The starting design was a 119-residue nanobody set against a thioredoxin-like fold domain-containing protein from Paenibacillaceae, which it met with framework residues as well as with its CDR loops. All structures and outcomes described here were computed, and none was tested experimentally. Residues are numbered sequentially along each chain, not by an antibody scheme.

Target sequence: MLIEVVTAGPGCSICEKALKAVSQVALEYPQIETQELHVVDQFERLQELGIFSAGAILINRKVEFTSLPSLSKLRERVQDLLNT

Starting nanobody sequence: EVQLVESGGGVVQPGGSLRLSCAASGSGYTVNFMAWYRQAPGKQRELVALITSDGSTRSADSVKGRFTISRVNAKDTVYLQMNSLRPEDTALYYCYMNAEVRGLVAEYWGQGTLVTVSS

Computed backbone of the complex, before any changes:
């Protein structure tokens, strides 16, 4: 499972919170890989997604959260996807 | 509350230039990034250029070398300088702001400004 976070560079508080939440869930499941999608470095990838926001979370290359979820909501969604 | 007001659209001939501007009004927000999107009739809205709060920029390959995004220092006003315009650049151009308001993500869109490139 790949979890990706959209980031906007230094000083993005929401990006930092999203990365922390994703990192915590990734520690619980050894099959989870994590990656940043920096808006400047990954511009063409983000263009393919259309509309996006800082701190958006993608799971298996699909947008799952456009605003910061609680840790429990993120964990629940990850568990659901792992069981399908 | 934040409002984005675009201006600078119009009708130009191929090879012409336009400068779009987007002014943000309001307070109590922190910008994550600002961008220009465009939407041609019957097409999906596409990302044209973006600028982060630290000043990093990127433009789409289709407009690279022709369009430049910039902003005024310490202000939430962004510009899109559009040079060497082509008929395929005809679209409604939208200003977008991704911001944080009281610890939450907020997204703001302008009304759109029309750019028509026609001989």
């Amino acid at each position: 499972m790949l979890i990706e976070v959209v980031t906007a560079g230094p000083g993005c508080s929401i990006c930092e919170k999203a990365l922390k939440a994703v990192s915590q869930v990734a520690l619980e499941y050894p099959q989870i890989e994590t990656q940043e999608l920096h808006v400047v470095d990954q511009f063409e990838r983000l263009q393919e997604l259309g509309i996006f926001s800082a701190g958006a979370i993608l799971i298996n290359r699909k947008v799952e959260f456009t605003s910061l979820p609680s840790l429990s909501k993120l964990r629940e969604r990850v568990q659901d996807l792992l069981n399908t | 509350e934040v409002q984005l007001v675009e201006s600078g659209g119009g009708v130009v001939q191929p090879g012409g230039s336009l400068r779009l501007s987007c002014a943000a009004s309001g307070s109590g927000y922190t910008v994550n990034f600002m961008a220009w999107y465009r939407q041609a009739p019957g097409k999906q809205r596409e990302l044209v250029a973006l600028i982060t709060s630290d000043g990093s920029t990127r433009s789409a390959d289709s407009v690279k070398g022709r369009f430049t995004i910039s902003r005024v220092n310490a202000k939430d006003t962004v510009y899109l300088q559009m040079n060497s315009l082509r008929p395929e650049d005809t679209a409604l151009y939208y200003c977008y702001m991704n911001a944080e308001v009281r610890g939450l993500v907020a997204e703001y869109w302008g009304q759109g400004t029309l750019v028509t490139v026609s001989s």

The binder's Phe33 (CDR1), Leu47 (framework) and Leu50 (CDR2) covered a hydrophobic patch formed by target Val39, Phe43 and Phe52. Its Arg58, Tyr96 and Asn98 donated or accepted hydrogen bonds at the backbone of target Val40, Phe52 and Ala54, respectively, while its Glu100 and Val105 rested on target Ile14. Each new design was compared with the parent, meaning the best design up to that point.

The first design, V105Y in CDR3, scored below the parent. The tyrosine kept valine's contact with target Ile14 and added a hydrogen bond to Ser53. However, binder Tyr96 lost its bond to the target backbone and Trp109 left target Ile51, suggesting that the ring was accommodated at its neighbours' expense.

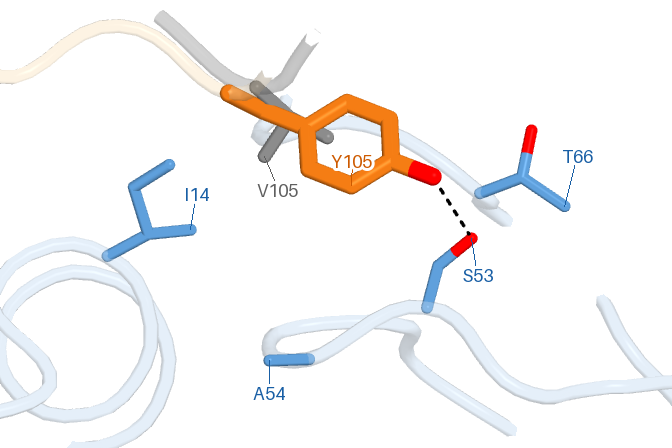
V105Y near target Ile14 and Ser53, with the old side chain gray, the new one orange and target residues blue. The close-ups each come from a single predicted structure, whose polar contacts are dashed; the discussion ignores those that don't recur across predictions.

R58K with S59R, both in CDR2, was predicted to destabilize the complex. Lysine still lay against target Val40 and Phe43 but lacked arginine's hydrogen bond to the Val40 backbone, and position 59 only grazed Phe43 before and after. The missing bond is a plausible cause, although neither mutation was tried alone.

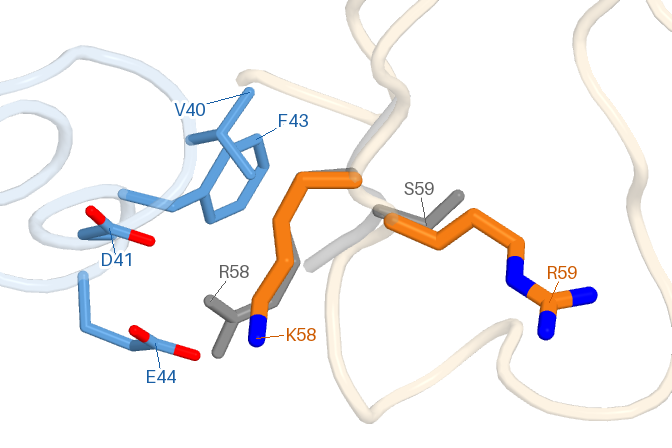
R58K and S59R beside target Val40, Asp41, Phe43 and Glu44.

R58D with E100H, in CDR2 and CDR3, underperformed severely in silico. The model could not place this binder reliably, so no new contacts could be read. Aspartate cannot normally donate a hydrogen bond and may have been repelled by target Asp41 and Glu44, but the histidine, replacing a contact with Ile14, could also have been responsible.

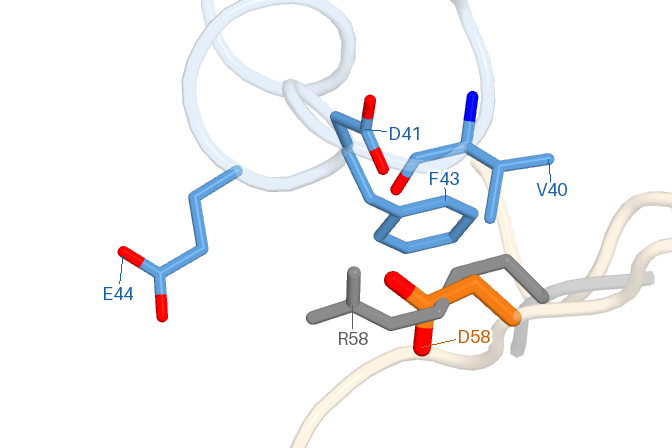
R58D with target Val40, Asp41, Phe43 and Glu44.

The design combining D54E in CDR2 with E100Y scored below the parent. Binder Glu54 skimmed target Ala8 to Pro10, where aspartate had brushed only Pro10, and Tyr100 touched Ser13 as well as Ile14. These slightly broader contacts do not explain the decline.

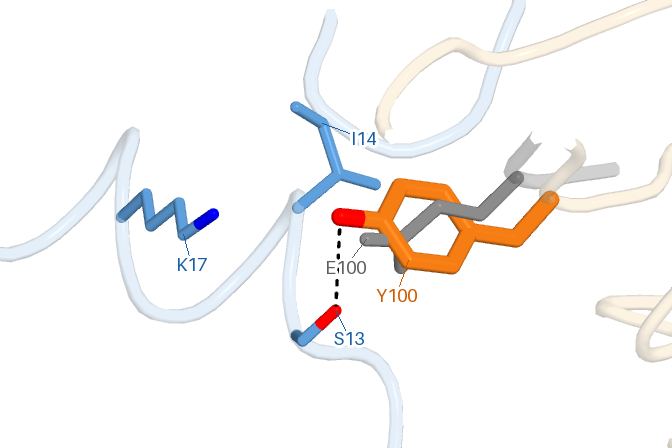
E100Y beside target Ser13, Ile14 and Lys17.

L50F in CDR2 was predicted to be highly damaging. Leucine had fitted against target Val39 and Phe43, whereas the variant had no dependable binding mode. Phenylalanine is also hydrophobic, so its larger, rigid ring was the likelier problem.

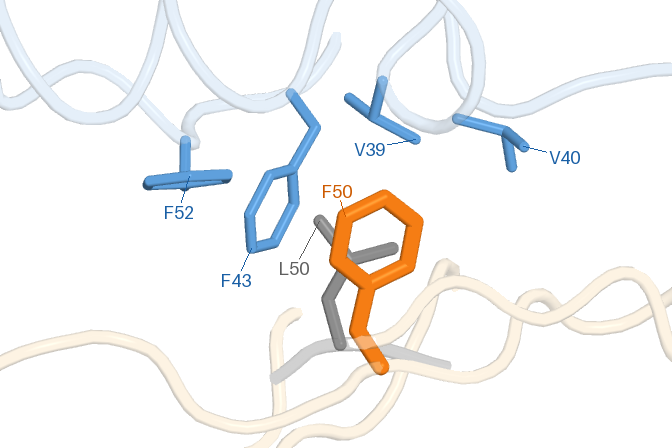
L50F among target Val39, Val40, Phe43 and Phe52.

E100F alone fell far below the parent. Glutamate had lain against target Ile14, and with phenylalanine the binder's position became uncertain. This helix edge may prefer a flexible, polar partner, although ring size cannot be the whole explanation, since the tyrosine design had remained docked.

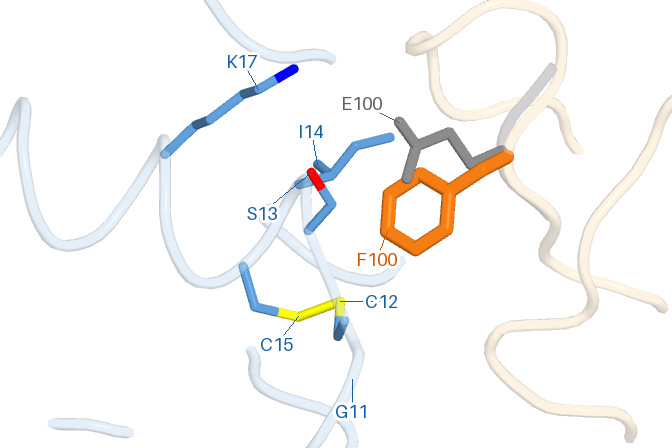
E100F laid onto the parent's pose, near target Cys12, Ser13, Ile14 and Lys17.

S56F in CDR2 with N98E in CDR3 was predicted to destabilize the complex greatly. Binder Ser56 had only brushed target Val40, while Asn98 had contacted Ser53 and bonded to the Ala54 backbone. No reliable complex emerged, and the added bulk at either position could have been the cause.

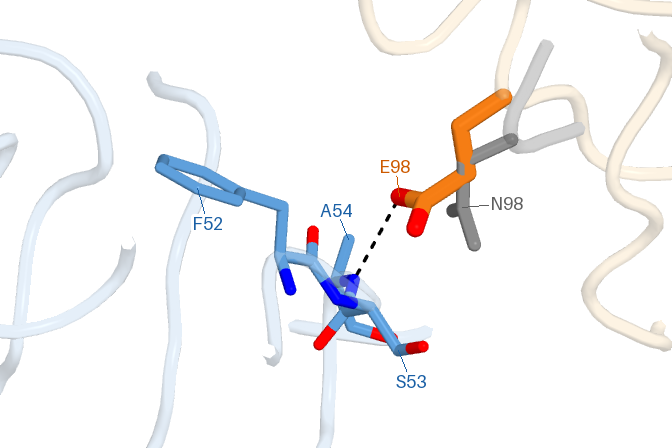
N98E next to target Phe52, Ser53 and Ala54.

R58N outperformed the parent in silico and was carried forward. Asparagine preserved the hydrogen bond to the backbone of target Val40 and the contact with Phe43, though it no longer packed against Val40. Binder Ser56 took up that packing, and Ala60 left Phe43. Set beside the lysine and aspartate designs, this suggested that the backbone bond mattered more than a positive charge, and that a short amide supplied it well.

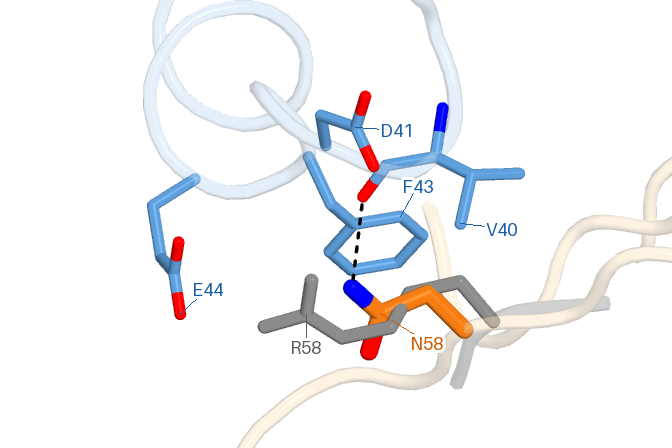
R58N alongside target Val40, Asp41, Phe43 and Glu44.

L50G scored far below the new parent. Leucine had touched target Val39, Phe43 and Phe52, while glycine made only glancing contact with Val40 and Phe43. Binder Thr52 moved onto target Ala8 and Val40 as Ser56 lost its contact. With both glycine and phenylalanine faring badly, the site appeared to need hydrophobic volume close to leucine's.

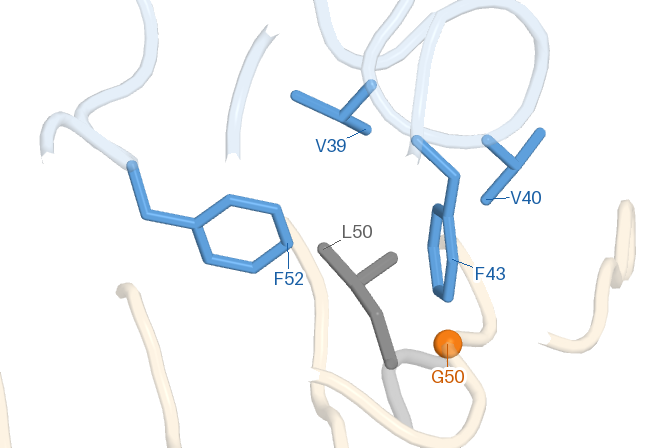
L50G with target Val39, Val40, Phe43 and Phe52.

Y96I, at the base of CDR3, was predicted to be very damaging. Isoleucine packed against target Ile51 but could not replace tyrosine's hydrogen bond to the Phe52 backbone, and a bond between binder Glu107 and target Ser53 also disappeared. Nonpolar contact seemed a poor substitute for a well-placed hydroxyl.

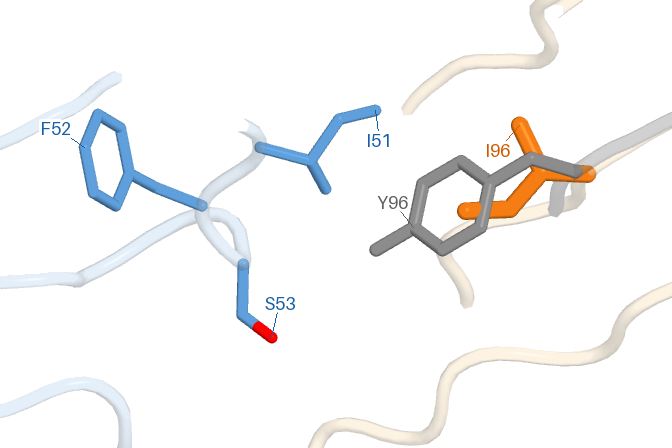
Y96I beside target Ile51, Phe52 and Ser53.

N32D in CDR1 with E107Q in CDR3 was predicted to stabilize the complex, and this design became the parent. Asp32 retained the contact with target Ala54 and added Cys12. Gln107 traded glutamate's bond to target Ser53 for one to the Phe52 backbone, plausibly because an amide can donate to a carbonyl. Binder Glu100 also gained packing and a backbone bond at target Ser13, and Val105 reached Ser67. The benefit could not be assigned to either mutation.

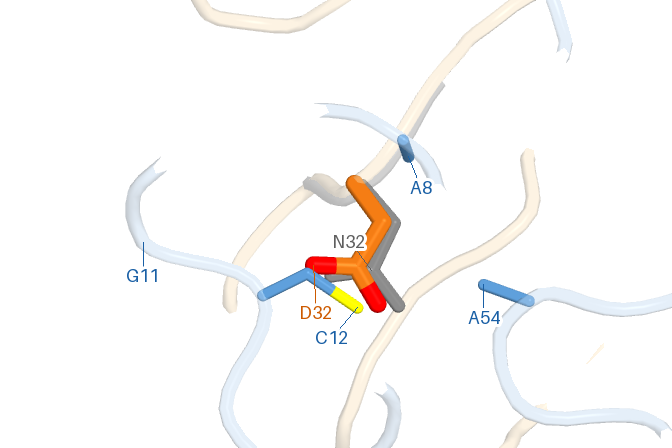
N32D near target Ala8, Gly11, Cys12 and Ala54.

With N98K, the design underperformed the parent by a wide margin in silico. Asparagine's fit against target Ser53 and Ala54 gave way to an unresolved binding mode. A long, positively charged side chain was probably hard to house so close to the target backbone.

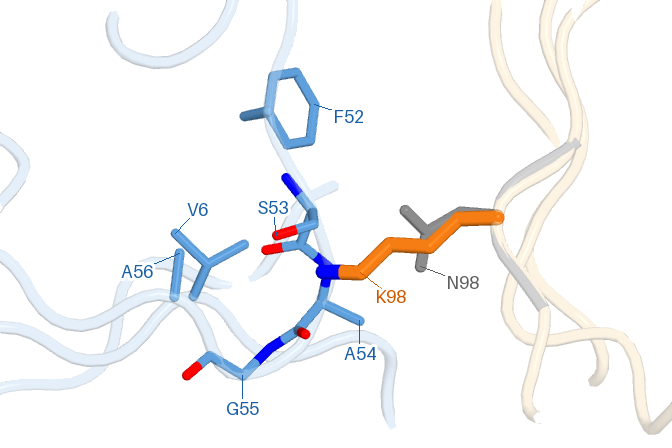
N98K laid onto the parent's pose, with target Val6 and Phe52 to Ala56.

S56N scored about level with the parent, which was retained. Asparagine leaned on target Val40 as serine had, so either small polar residue appeared to serve.

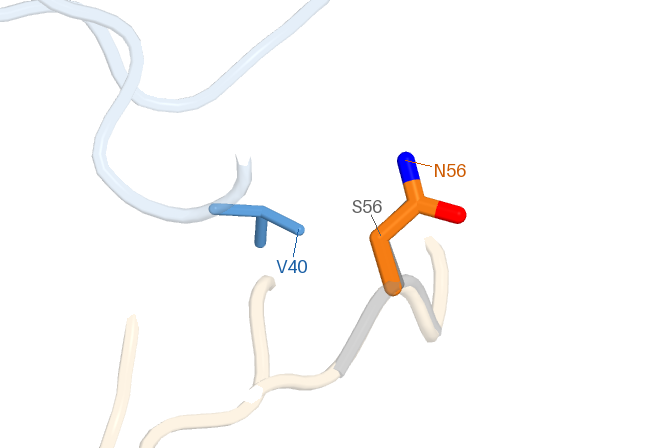
S56N against target Val40.

D32N with N98D was predicted to be tolerated, without a clear gain, and was not kept. The restored Asn32 touched target Ala54 but not Cys12, while Asp98 preserved the Ser53 contact and the backbone bond at Ala54, against which it also packed. Binder Tyr96 gained target Ile51, and Glu100 lost Ser13. Aspartate's similar shape probably let it stand in for asparagine, although the mutations may have offset each other.

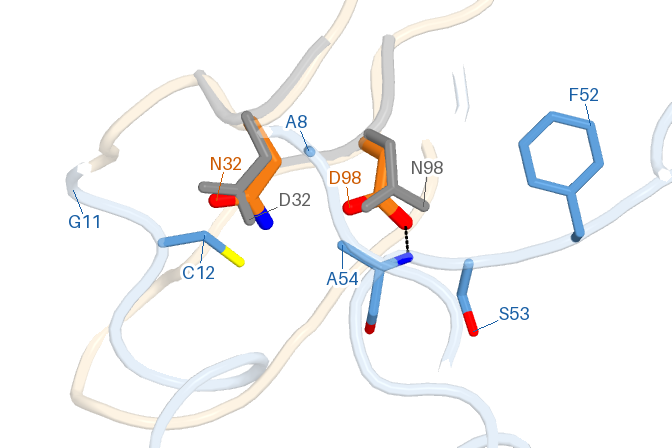
D32N and N98D with target Cys12, Phe52, Ser53 and Ala54.

N98G was predicted to destabilize the complex. Glycine made no lasting contact where asparagine had engaged target Ser53 and Ala54. Binder Gln107 settled against Ser53, but Phe33 lost target Val39. Position 98 thus seemed to need a side chain, and one that was short and polar.

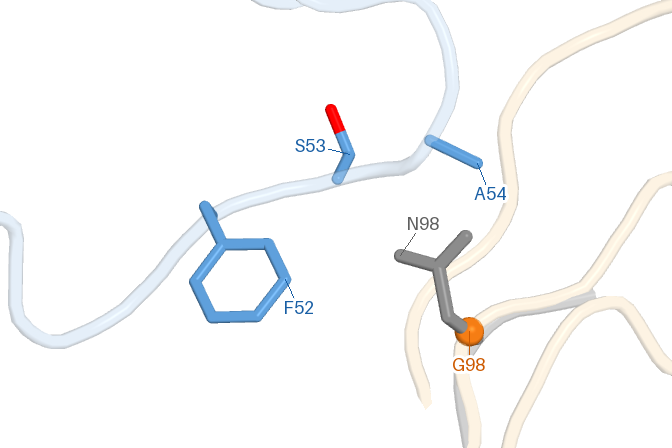
N98G beside target Phe52, Ser53 and Ala54.

V105G scored above the parent and replaced it. Glycine gave up valine's contact with target Ser67 and only grazed Ile14. Elsewhere, binder Tyr37 gained target Gly50 and Gln107 packed against Ser53, while Asp32 left Ala54. Given the result with tyrosine, removing bulk here may have let the binder settle closer to the target's Gly50 to Ser53 loop segment.

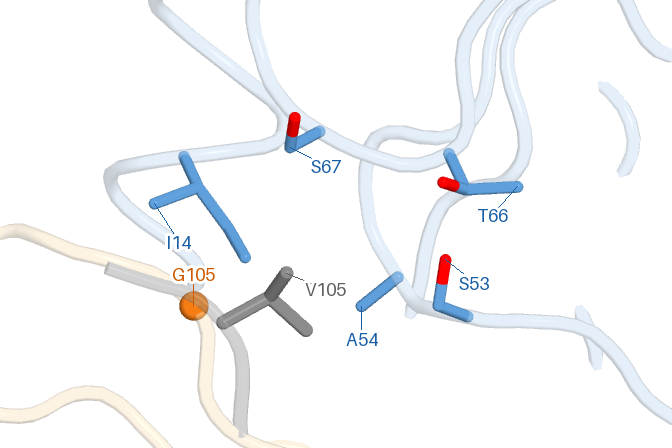
V105G near target Ile14, Ser53, Ala54 and Ser67.

This last design was the best overall. Carrying N32D, R58N, V105G and E107Q, it scored far above the starting nanobody, and its interface was predicted with confidence.

Final nanobody sequence: EVQLVESGGGVVQPGGSLRLSCAASGSGYTVDFMAWYRQAPGKQRELVALITSDGSTNSADSVKGRFTISRVNAKDTVYLQMNSLRPEDTALYYCYMNAEVRGLGAQYWGQGTLVTVSS

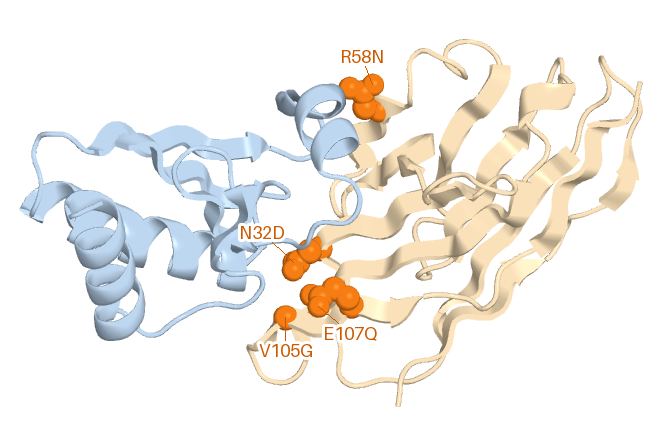
The final complex, with the target pale blue, the binder pale orange and the side chains that differ from the start as orange spheres.

Taken together, the predictions favored a closely fitted hydrophobic centre ringed by hydrogen bonds to the target's loop backbone. Binder Phe33, Leu47 and Leu50 covered target Val39, Phe43 and Phe52, and leucine was much preferred to a ring or a gap at position 50. Around them, the favored residues were Asn58 bonding to target Val40, Tyr96 bonding to Phe52, and asparagine, or possibly aspartate, at 98 bonding to Ala54. Binder Glu100 engaged target Ser13 and Ile14, and framework Tyr37 and Trp109 covered target Gly50 and Ile51, although those framework positions were never varied. Glycine suited binder position 105, a small polar residue sufficed at 56, and Asp32 and Gln107 were supported only as a pair. The predictions argued against aromatic rings at 50, 100 and 105, against long or absent side chains at 98, and against giving up a backbone hydrogen bond in exchange for more packing.